Side-chain swaps in a minibinder for a DUF2591 domain-containing protein

A cysteine, the only one in the target sequence, sits on a helix at the binding site, among aliphatic side chains bordered by polar and charged ones. The target was a DUF2591 domain-containing protein from Gammaproteobacteria, and the binder was a helical minibinder of 90 residues.

Target sequence: MDNKDLIKLIKAVAEEQNYMVDNGDKKFSIDFDQWHSVAYEVSENSSGYIQANQWEYSHESDEWVLGRAVYSIRSPSDVIKFCSILINSRDIKAKR

Starting binder: SEAERRARSLRMIGEFTQLARSKVKEAAKTLSAEEVNEIIVSVFSQAFKEVSEVSGGSVEIGLILIRKMRDVTREARARLEARDAAEALN

Predicted starting complex, target first:
């Protein structure tokens, strides 16, 4: 599967789990709720693989900011790992 | 070609089956190899038929296989929990 297929698969899984998913082709957000309690930005990076950055609440700025990449998605194994996190959700964001 | 589609489908099923063994071991580390195989066979026995019957591409096949990955993880955990409950009664 190429990156275009992997992105579509991740979107389909997130939608099946009732995440909010925007319409971006190469960069898009996956949010379980409006407070980013389980939330990621998924993008294809300049190295040509998919990465997921987790949204984090900044107490310094009192706003949600995009954290560093927490997952690298380069293979079917990586897709399964990330989708399992989306499925098993709520407390996984604290453990990478 | 049809042969290329079938080869891709079999390759994807093979890859997901191997990953499923890893996920079952992670979810229930003390299950025997026999129990792991029973779970894999039970959940993936229908995957080849389901994949063969869809006319969709790799994404549709992938979604079917992701659901099977969820199912093996849930079954592995259920078996471990049942065994742990039985051991607690002894």
């Amino acid at each position: 599967m190429d990156n275009k297929d992997l992105i579509k698969l991740i979107k389909a899984v997130a939608e099946e789990q009732n995440y909010m998913v925007d319409n971006g082709d190469k960069k898009f957000s996956i949010d379980f709720d409006q407070w980013h309690s389980v939330a990621y930005e998924v993008s294809e990076n300049s190295s040509g693989y998919i990465q997921a950055n987790q949204w984090e609440y900044s107490h310094e700025s009192d706003e949600w900011v995009l954290g560093r990449a927490v997952y690298s998605i380069r293979s079917p194994s990586d897709v399964i790992k990330f989708c399992s996190i989306l499925i098993n959700s709520r407390d996984i964001k604290a453990k990478r | 070609s049809e042969a290329e589609r079938r080869a891709r489908s079999l390759r994807m099923i093979g890859e997901f089956t191997q990953l499923a063994r890893s996920k079952v071991k992670e979810a229930a580390k003390t299950l025997s190899a026999e129990e792991v195989n029973e779970i894999i066979v039970s959940v993936f026995s229908q995957a080849f038929k389901e994949v063969s019957e869809v006319s969709g591409g790799s994404v549709e096949i992938g979604l079917i296989l992701i659901r099977k990955m969820r199912d093996v993880t849930r079954e592995a955990r259920a078996r471990l929990e049942a065994r742990d409950a039985a051991e607690a009664l002894n």

Every structure and change in binding described here was predicted by computation, and none was measured. At each step, a script made one or more swaps in the best design so far, called the template, and the variant was compared with that template.

Step 1. I66K replaced an isoleucine on the binder's third helix that packed against target L9, V13, I80 and C83. With this swap in place, the target was predicted to be engaged less well than by the template. The variant had no reliable pose from which to read contacts. A charged lysine was probably a poor match for such nonpolar surroundings.

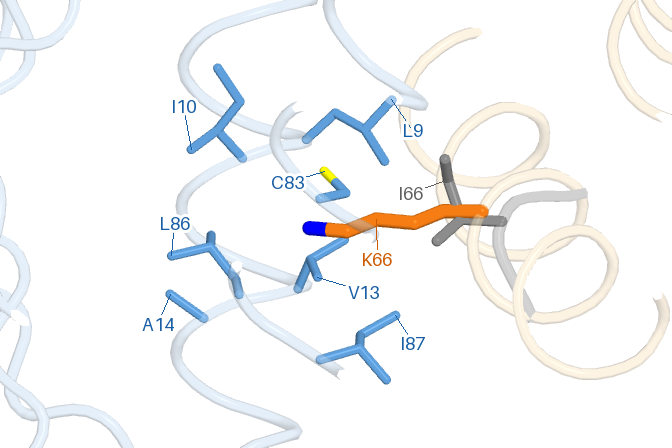
Binder swap I66K laid onto the template's pose near target L9, V13 and C83, with the old side chain gray, the new one orange and target residues blue. Dashes in these pictures mark polar contacts in a single prediction; the text goes by what most predictions agree on, which may be fewer bonds.

Step 2. L19R altered the binder's first helix, where leucine rested on target S77 and I80. Predicted binding deteriorated against the template. The variant could not be placed with confidence, but arginine may have been too long and polar to cover I80, and its charge would have lain near target K81.

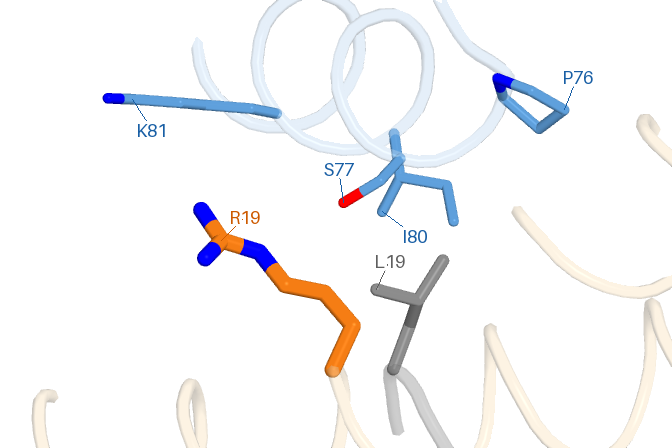
Binder swap L19R with target P76, S77, I80 and K81.

Step 3. E15V exchanged a glutamate on the binder's first helix that only grazed target P76. Following the swap, the binder was expected to bind more weakly. No trustworthy pose emerged, and so marginal a contact did not explain the loss. Valine's lower preference for helices was one possible cause.

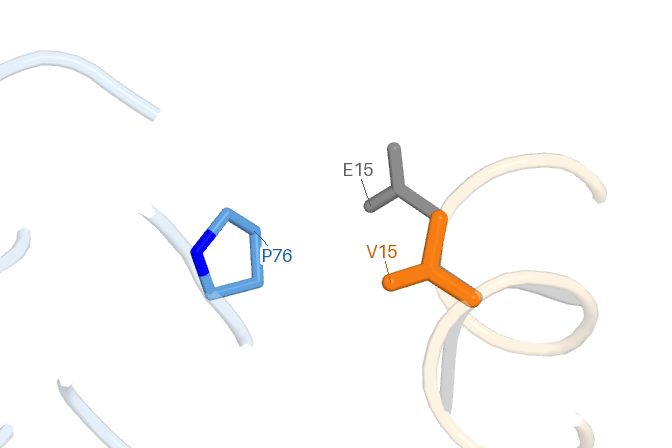
Binder swap E15V laid onto the template's pose beside target P76.

Step 4. R67Q replaced an arginine on the binder's third helix that formed a salt bridge with target E16. Taken on its own, the swap appeared to disfavor binding in the prediction. Its pose was uncertain. Glutamine can form hydrogen bonds but carries no charge, and this template may have depended on the ion pair.

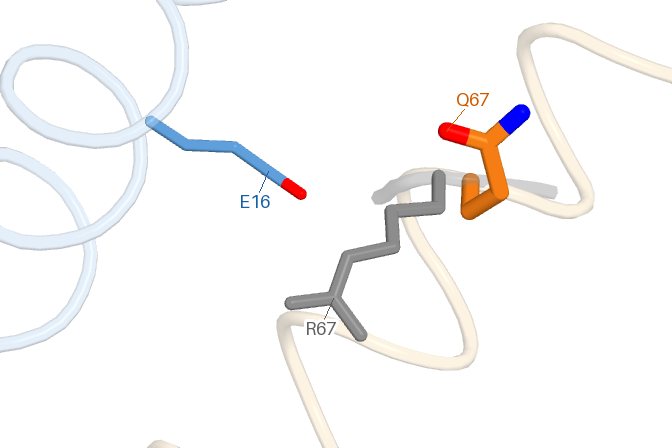
Binder swap R67Q opposite target E16.

Step 5. L63F enlarged a leucine on the binder's third helix that lightly brushed target L9, A12, V13 and E16. The swap weakened the modelled interaction with the target. No dependable arrangement was found. A rigid aromatic ring may have fitted poorly against this face of the target helix.

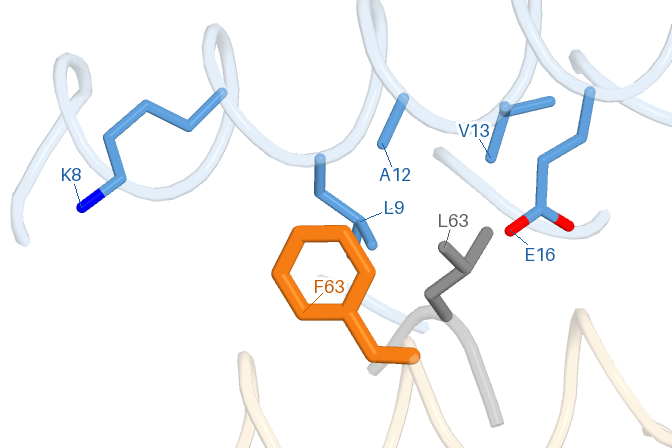
Binder swap L63F with target K8, L9, A12, V13 and E16.

Step 6. R67E reversed the charge of the binder arginine paired with target E16. The binder's predicted hold on the target loosened. Its position was left unresolved, although the chemistry suggested a cause: an attractive pair had become neighboring carboxylates, which repel each other.

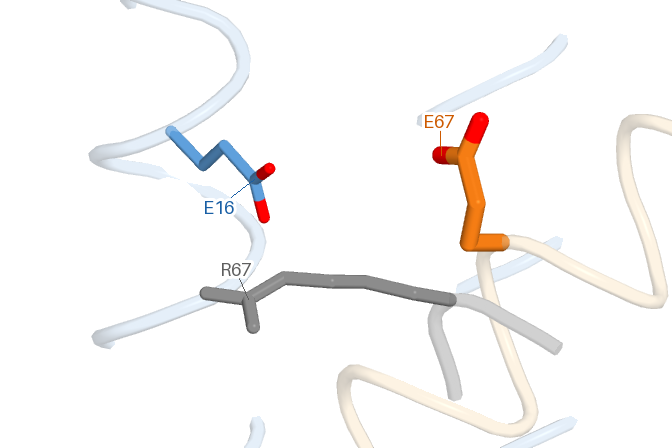
Binder swap R67E opposite target E16.

Step 7. M12W put tryptophan on the binder's first helix, where methionine had packed against target M1. With tryptophan in place, the target was expected to be engaged less well than by the template. The complex was not confidently defined. Methionine can bend around its neighbors, and the broad indole ring perhaps could not be accommodated.

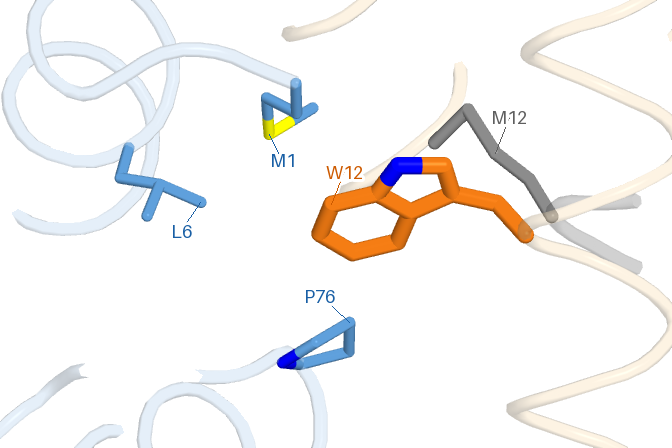
Binder swap M12W near target M1, L6 and P76.

Step 8. I66Q returned to the binder isoleucine lying against target L9, V13, I80 and C83. Computed binding fell below that of the template, and no credible pose was obtained. Since a neutral amide had fared poorly as well as lysine, the likely problem was polarity in a hydrophobic patch, beyond charge alone.

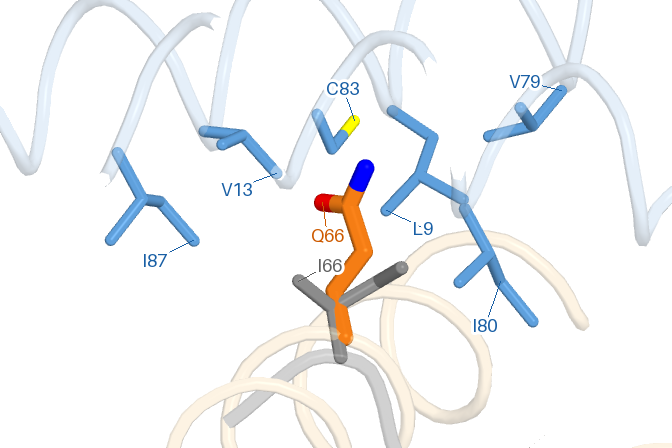
Binder swap I66Q laid onto the template's pose among target L9, V13, I80 and C83.

Step 9. L63I substituted an isomer for the binder leucine that skimmed target L9, A12, V13 and E16. Afterwards the binder was predicted to bind more weakly. Its placement was again doubtful. Together with L63F, this suggested that hydrophobicity was not enough here and that leucine's shape mattered.

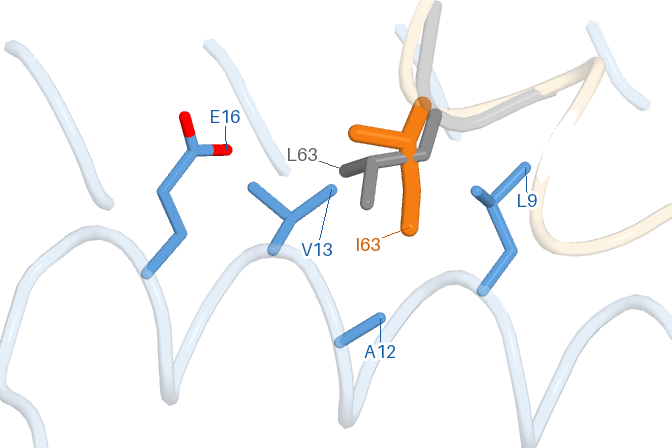
Binder swap L63I with target L9, A12, V13 and E16.

Step 10. L19I made the same exchange at the binder leucine resting on target S77 and I80. On its own, it appeared to favor predicted binding, and the variant became the template. Isoleucine touched the same partners, so the contacts did not explain the gain. Unlike arginine, it kept the position nonpolar, perhaps with a better fit than leucine.

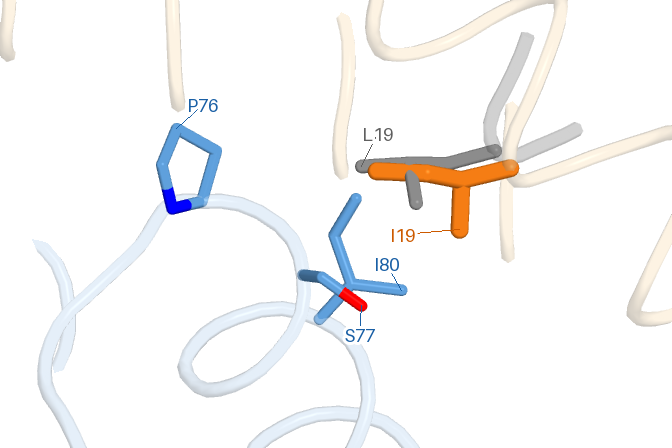
Binder swap L19I with target P76, S77 and I80.

Step 11. A28I enlarged an alanine on the binder's first helix that had no stable contact with the target. The swap greatly strengthened the modelled interaction and was carried forward. I28 made no lasting target contact either, but the binder settled into a different pose. On its second helix, N37 gained a hydrogen bond to target N88, while V41 and S45 packed against target K81 and S77, respectively. Binder F16 left target I80, and binder I19 left both S77 and I80. The effect was presumably indirect, perhaps through altered packing among the binder's helices.

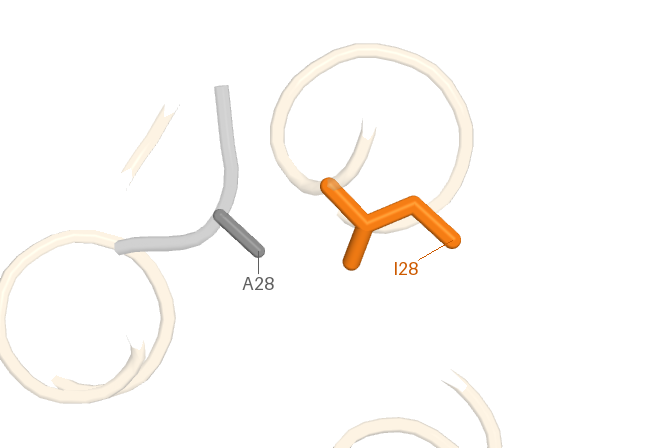
Binder swap A28I, with the previous binder laid onto the new pose and no target residue near enough to be drawn.

Step 12. G62A added a methyl group to the binder's third helix, where glycine scarcely reached target L9. The predicted hold on the target was essentially unchanged, and the template was kept. Alanine did pack against L9, so there was apparently room for a side chain, but this small contact brought no clear benefit.

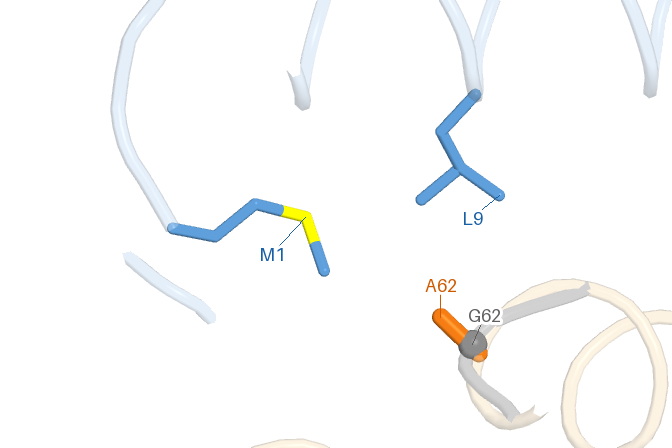
Binder swap G62A near target M1 and L9.

Step 13. R67Q was tried in the current template, where binder R67 still formed its salt bridge with target E16. With glutamine in place, the target was predicted to be engaged about as well as by the template, which stayed as it was. Q67 hydrogen-bonded to E16 and packed against it. The contrast with step 4 suggested that a neutral partner could suffice once the binder had better support elsewhere.

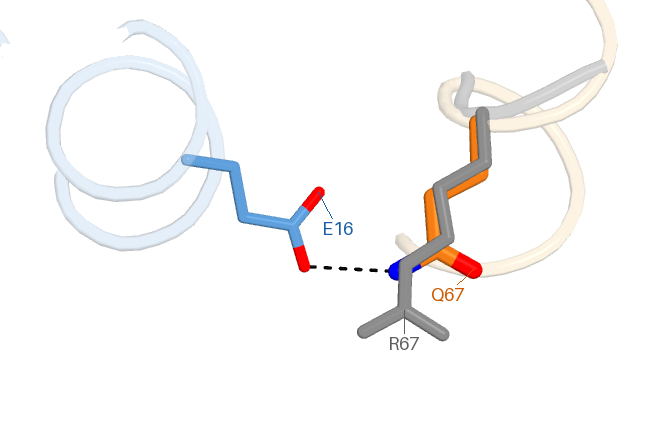
Binder swap R67Q beside target E16.

Step 14. M69I replaced a methionine on the binder's third helix that lay across target I80, C83 and S84. Predicted binding deteriorated sharply. Isoleucine retained only I80, and the pose shifted: the second-helix contacts gained in step 11 disappeared, while binder F16 and I19 regained their earlier partners. The shorter, branched side chain probably lacked the reach to cover C83 and S84.

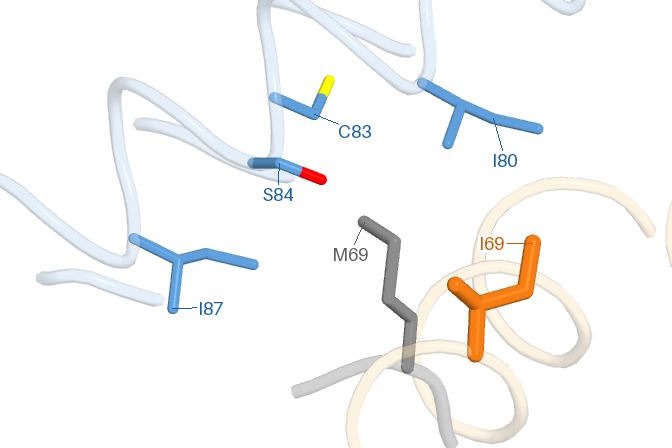
Binder swap M69I with target I80, C83, S84 and I87.

Step 15. S58F, L63K, R67F and M69L were made together. In the template, binder loop residue S58 grazed target M1, L63 packed on L9, A12 and E16, R67 paired with E16, and M69 covered I80, C83 and S84. Following these swaps, the binder was expected to bind much more weakly. F58 packed on target D5, K63 touched A12 and formed a salt bridge with E16, and F67 spread over V13, E16, Q17 and I87. L69, however, only brushed I80 and S84. The pose shifted, giving up the second-helix contacts of step 11 as binder F16 and I19 returned to target I80. Losing the methionine may have contributed, as in step 14, but no swap was isolated.

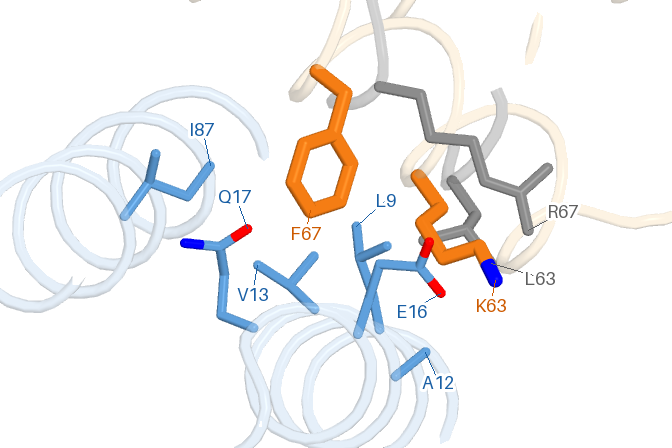
Binder swaps L63K and R67F with target L9, A12, V13, E16, Q17 and I87.

Step 16. V41I, F44S, G57L and I66K were combined. On the binder's second helix, V41 packed on target K81 and F44 lightly touched I80. Binder loop residue G57 skimmed target M1 and D5, and I66 sat against L9, V13, I80 and C83. Taken together, the swaps appeared to disfavor predicted binding strongly. No reliable pose remained. Lysine was a plausible contributor, given step 1, though the other swaps could not be judged separately.

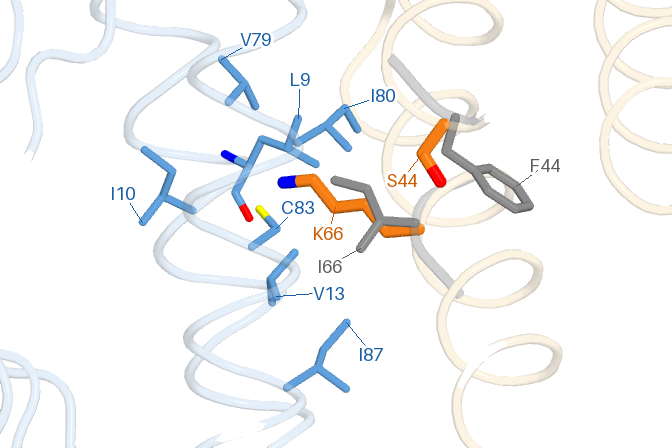
Binder swaps I66K and F44S laid onto the template's pose near target L9, V13, I80 and C83.

Step 17. S58T added a methyl group to the binder loop serine that made glancing contact with target M1. The swap greatly weakened the computed interaction. Threonine packed on M1, but the pose shifted, trading the second-helix contacts of step 11 for the earlier ones made by binder F16 and I19. The local contact did not account for so large a loss, and branching may have disturbed the loop.

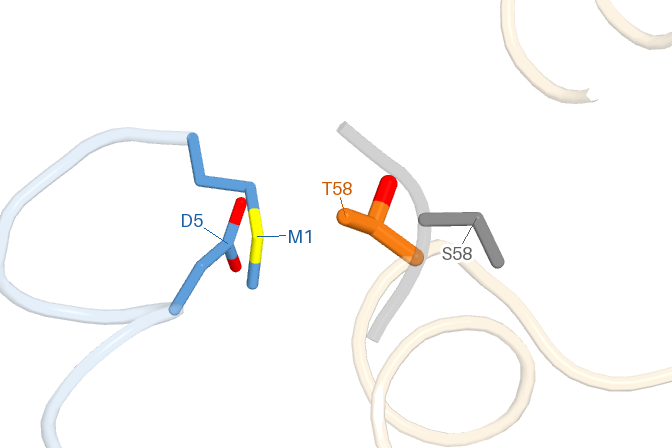
Binder swap S58T near target M1 and D5.

Step 18. F48I, G62I, R67Y and R74Y were introduced together. F48, on the binder's second helix, packed against target M1, L9, P76, V79 and I80. On its third helix, G62 grazed target L9, R67 paired with E16, and R74 made a hydrogen bond to Q17 and a salt bridge with D91. With these swaps, the predicted hold on the target tightened, and the variant became the template. I48 kept P76 and I80, while I62 took over M1 and L9. Y67 packed on E16, and Y74 kept the hydrogen bond to Q17 and packed on I92, without the D91 pairing. Elsewhere, binder F44 settled on target I80, R70 packed on E16, and S45 exchanged its packing on S77 for a backbone hydrogen bond. Binder V41 and K49 lost their contacts with target K81 and P76, respectively. The larger I62 may have filled space vacated by F48, although no single swap could be credited.

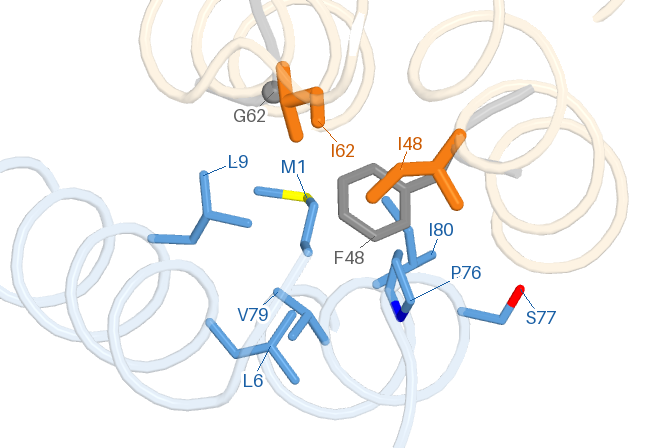
Binder swaps F48I and G62I with target M1, L9, P76, V79 and I80.

The best design overall came from step 18 and carried L19I, A28I, F48I, G62I, R67Y and R74Y. It had a confidently modelled interface and was predicted to bind far better than the starting binder.

Final binder: SEAERRARSLRMIGEFTQIARSKVKEAIKTLSAEEVNEIIVSVFSQAIKEVSEVSGGSVEIILILIYKMRDVTYEARARLEARDAAEALN

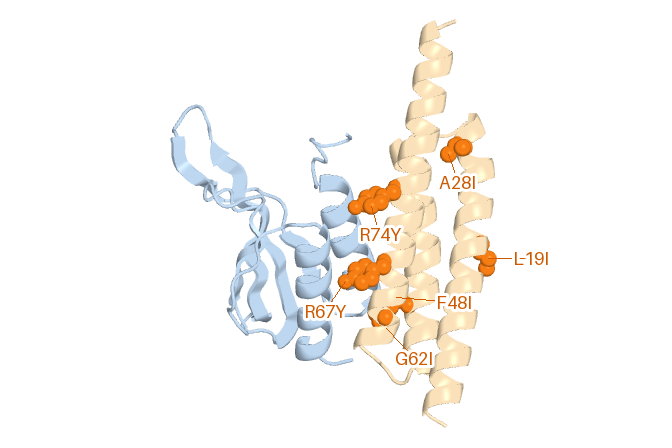
The whole final complex, with the target pale blue, the binder pale orange and the side chains that differ from the start as orange spheres.

The predictions favored a binder whose second and third helices covered the target's hydrophobic patch with well-fitted nonpolar side chains. Binder I66 lay on target V13 and C83, L63 on L9 and A12, and the long, flexible M69 on I80, C83 and S84. Binder F44 and I48 also covered target I80, while I62 reached M1 and L9. Binder V59 and T73 extended the packing to target D5 and I87, respectively.

At the margins, the predictions favored side chains able to pack or hydrogen-bond. Binder N37 bonded to target S84 and N88, Y74 bonded to Q17, and Y67 lay against E16, which formed a salt bridge with binder R70. Away from the interface, isoleucine at binder position 28 was strongly favored. They disfavored polar residues at binder position 66, an acid facing target E16, phenylalanine or isoleucine at 63, isoleucine at 69 and threonine at 58. In the starting pose, they also disfavored tryptophan at 12, valine at 15 and arginine at 19. Above all, they favored preserving the pose that held the second helix against the target, since new local contacts never made up for its loss.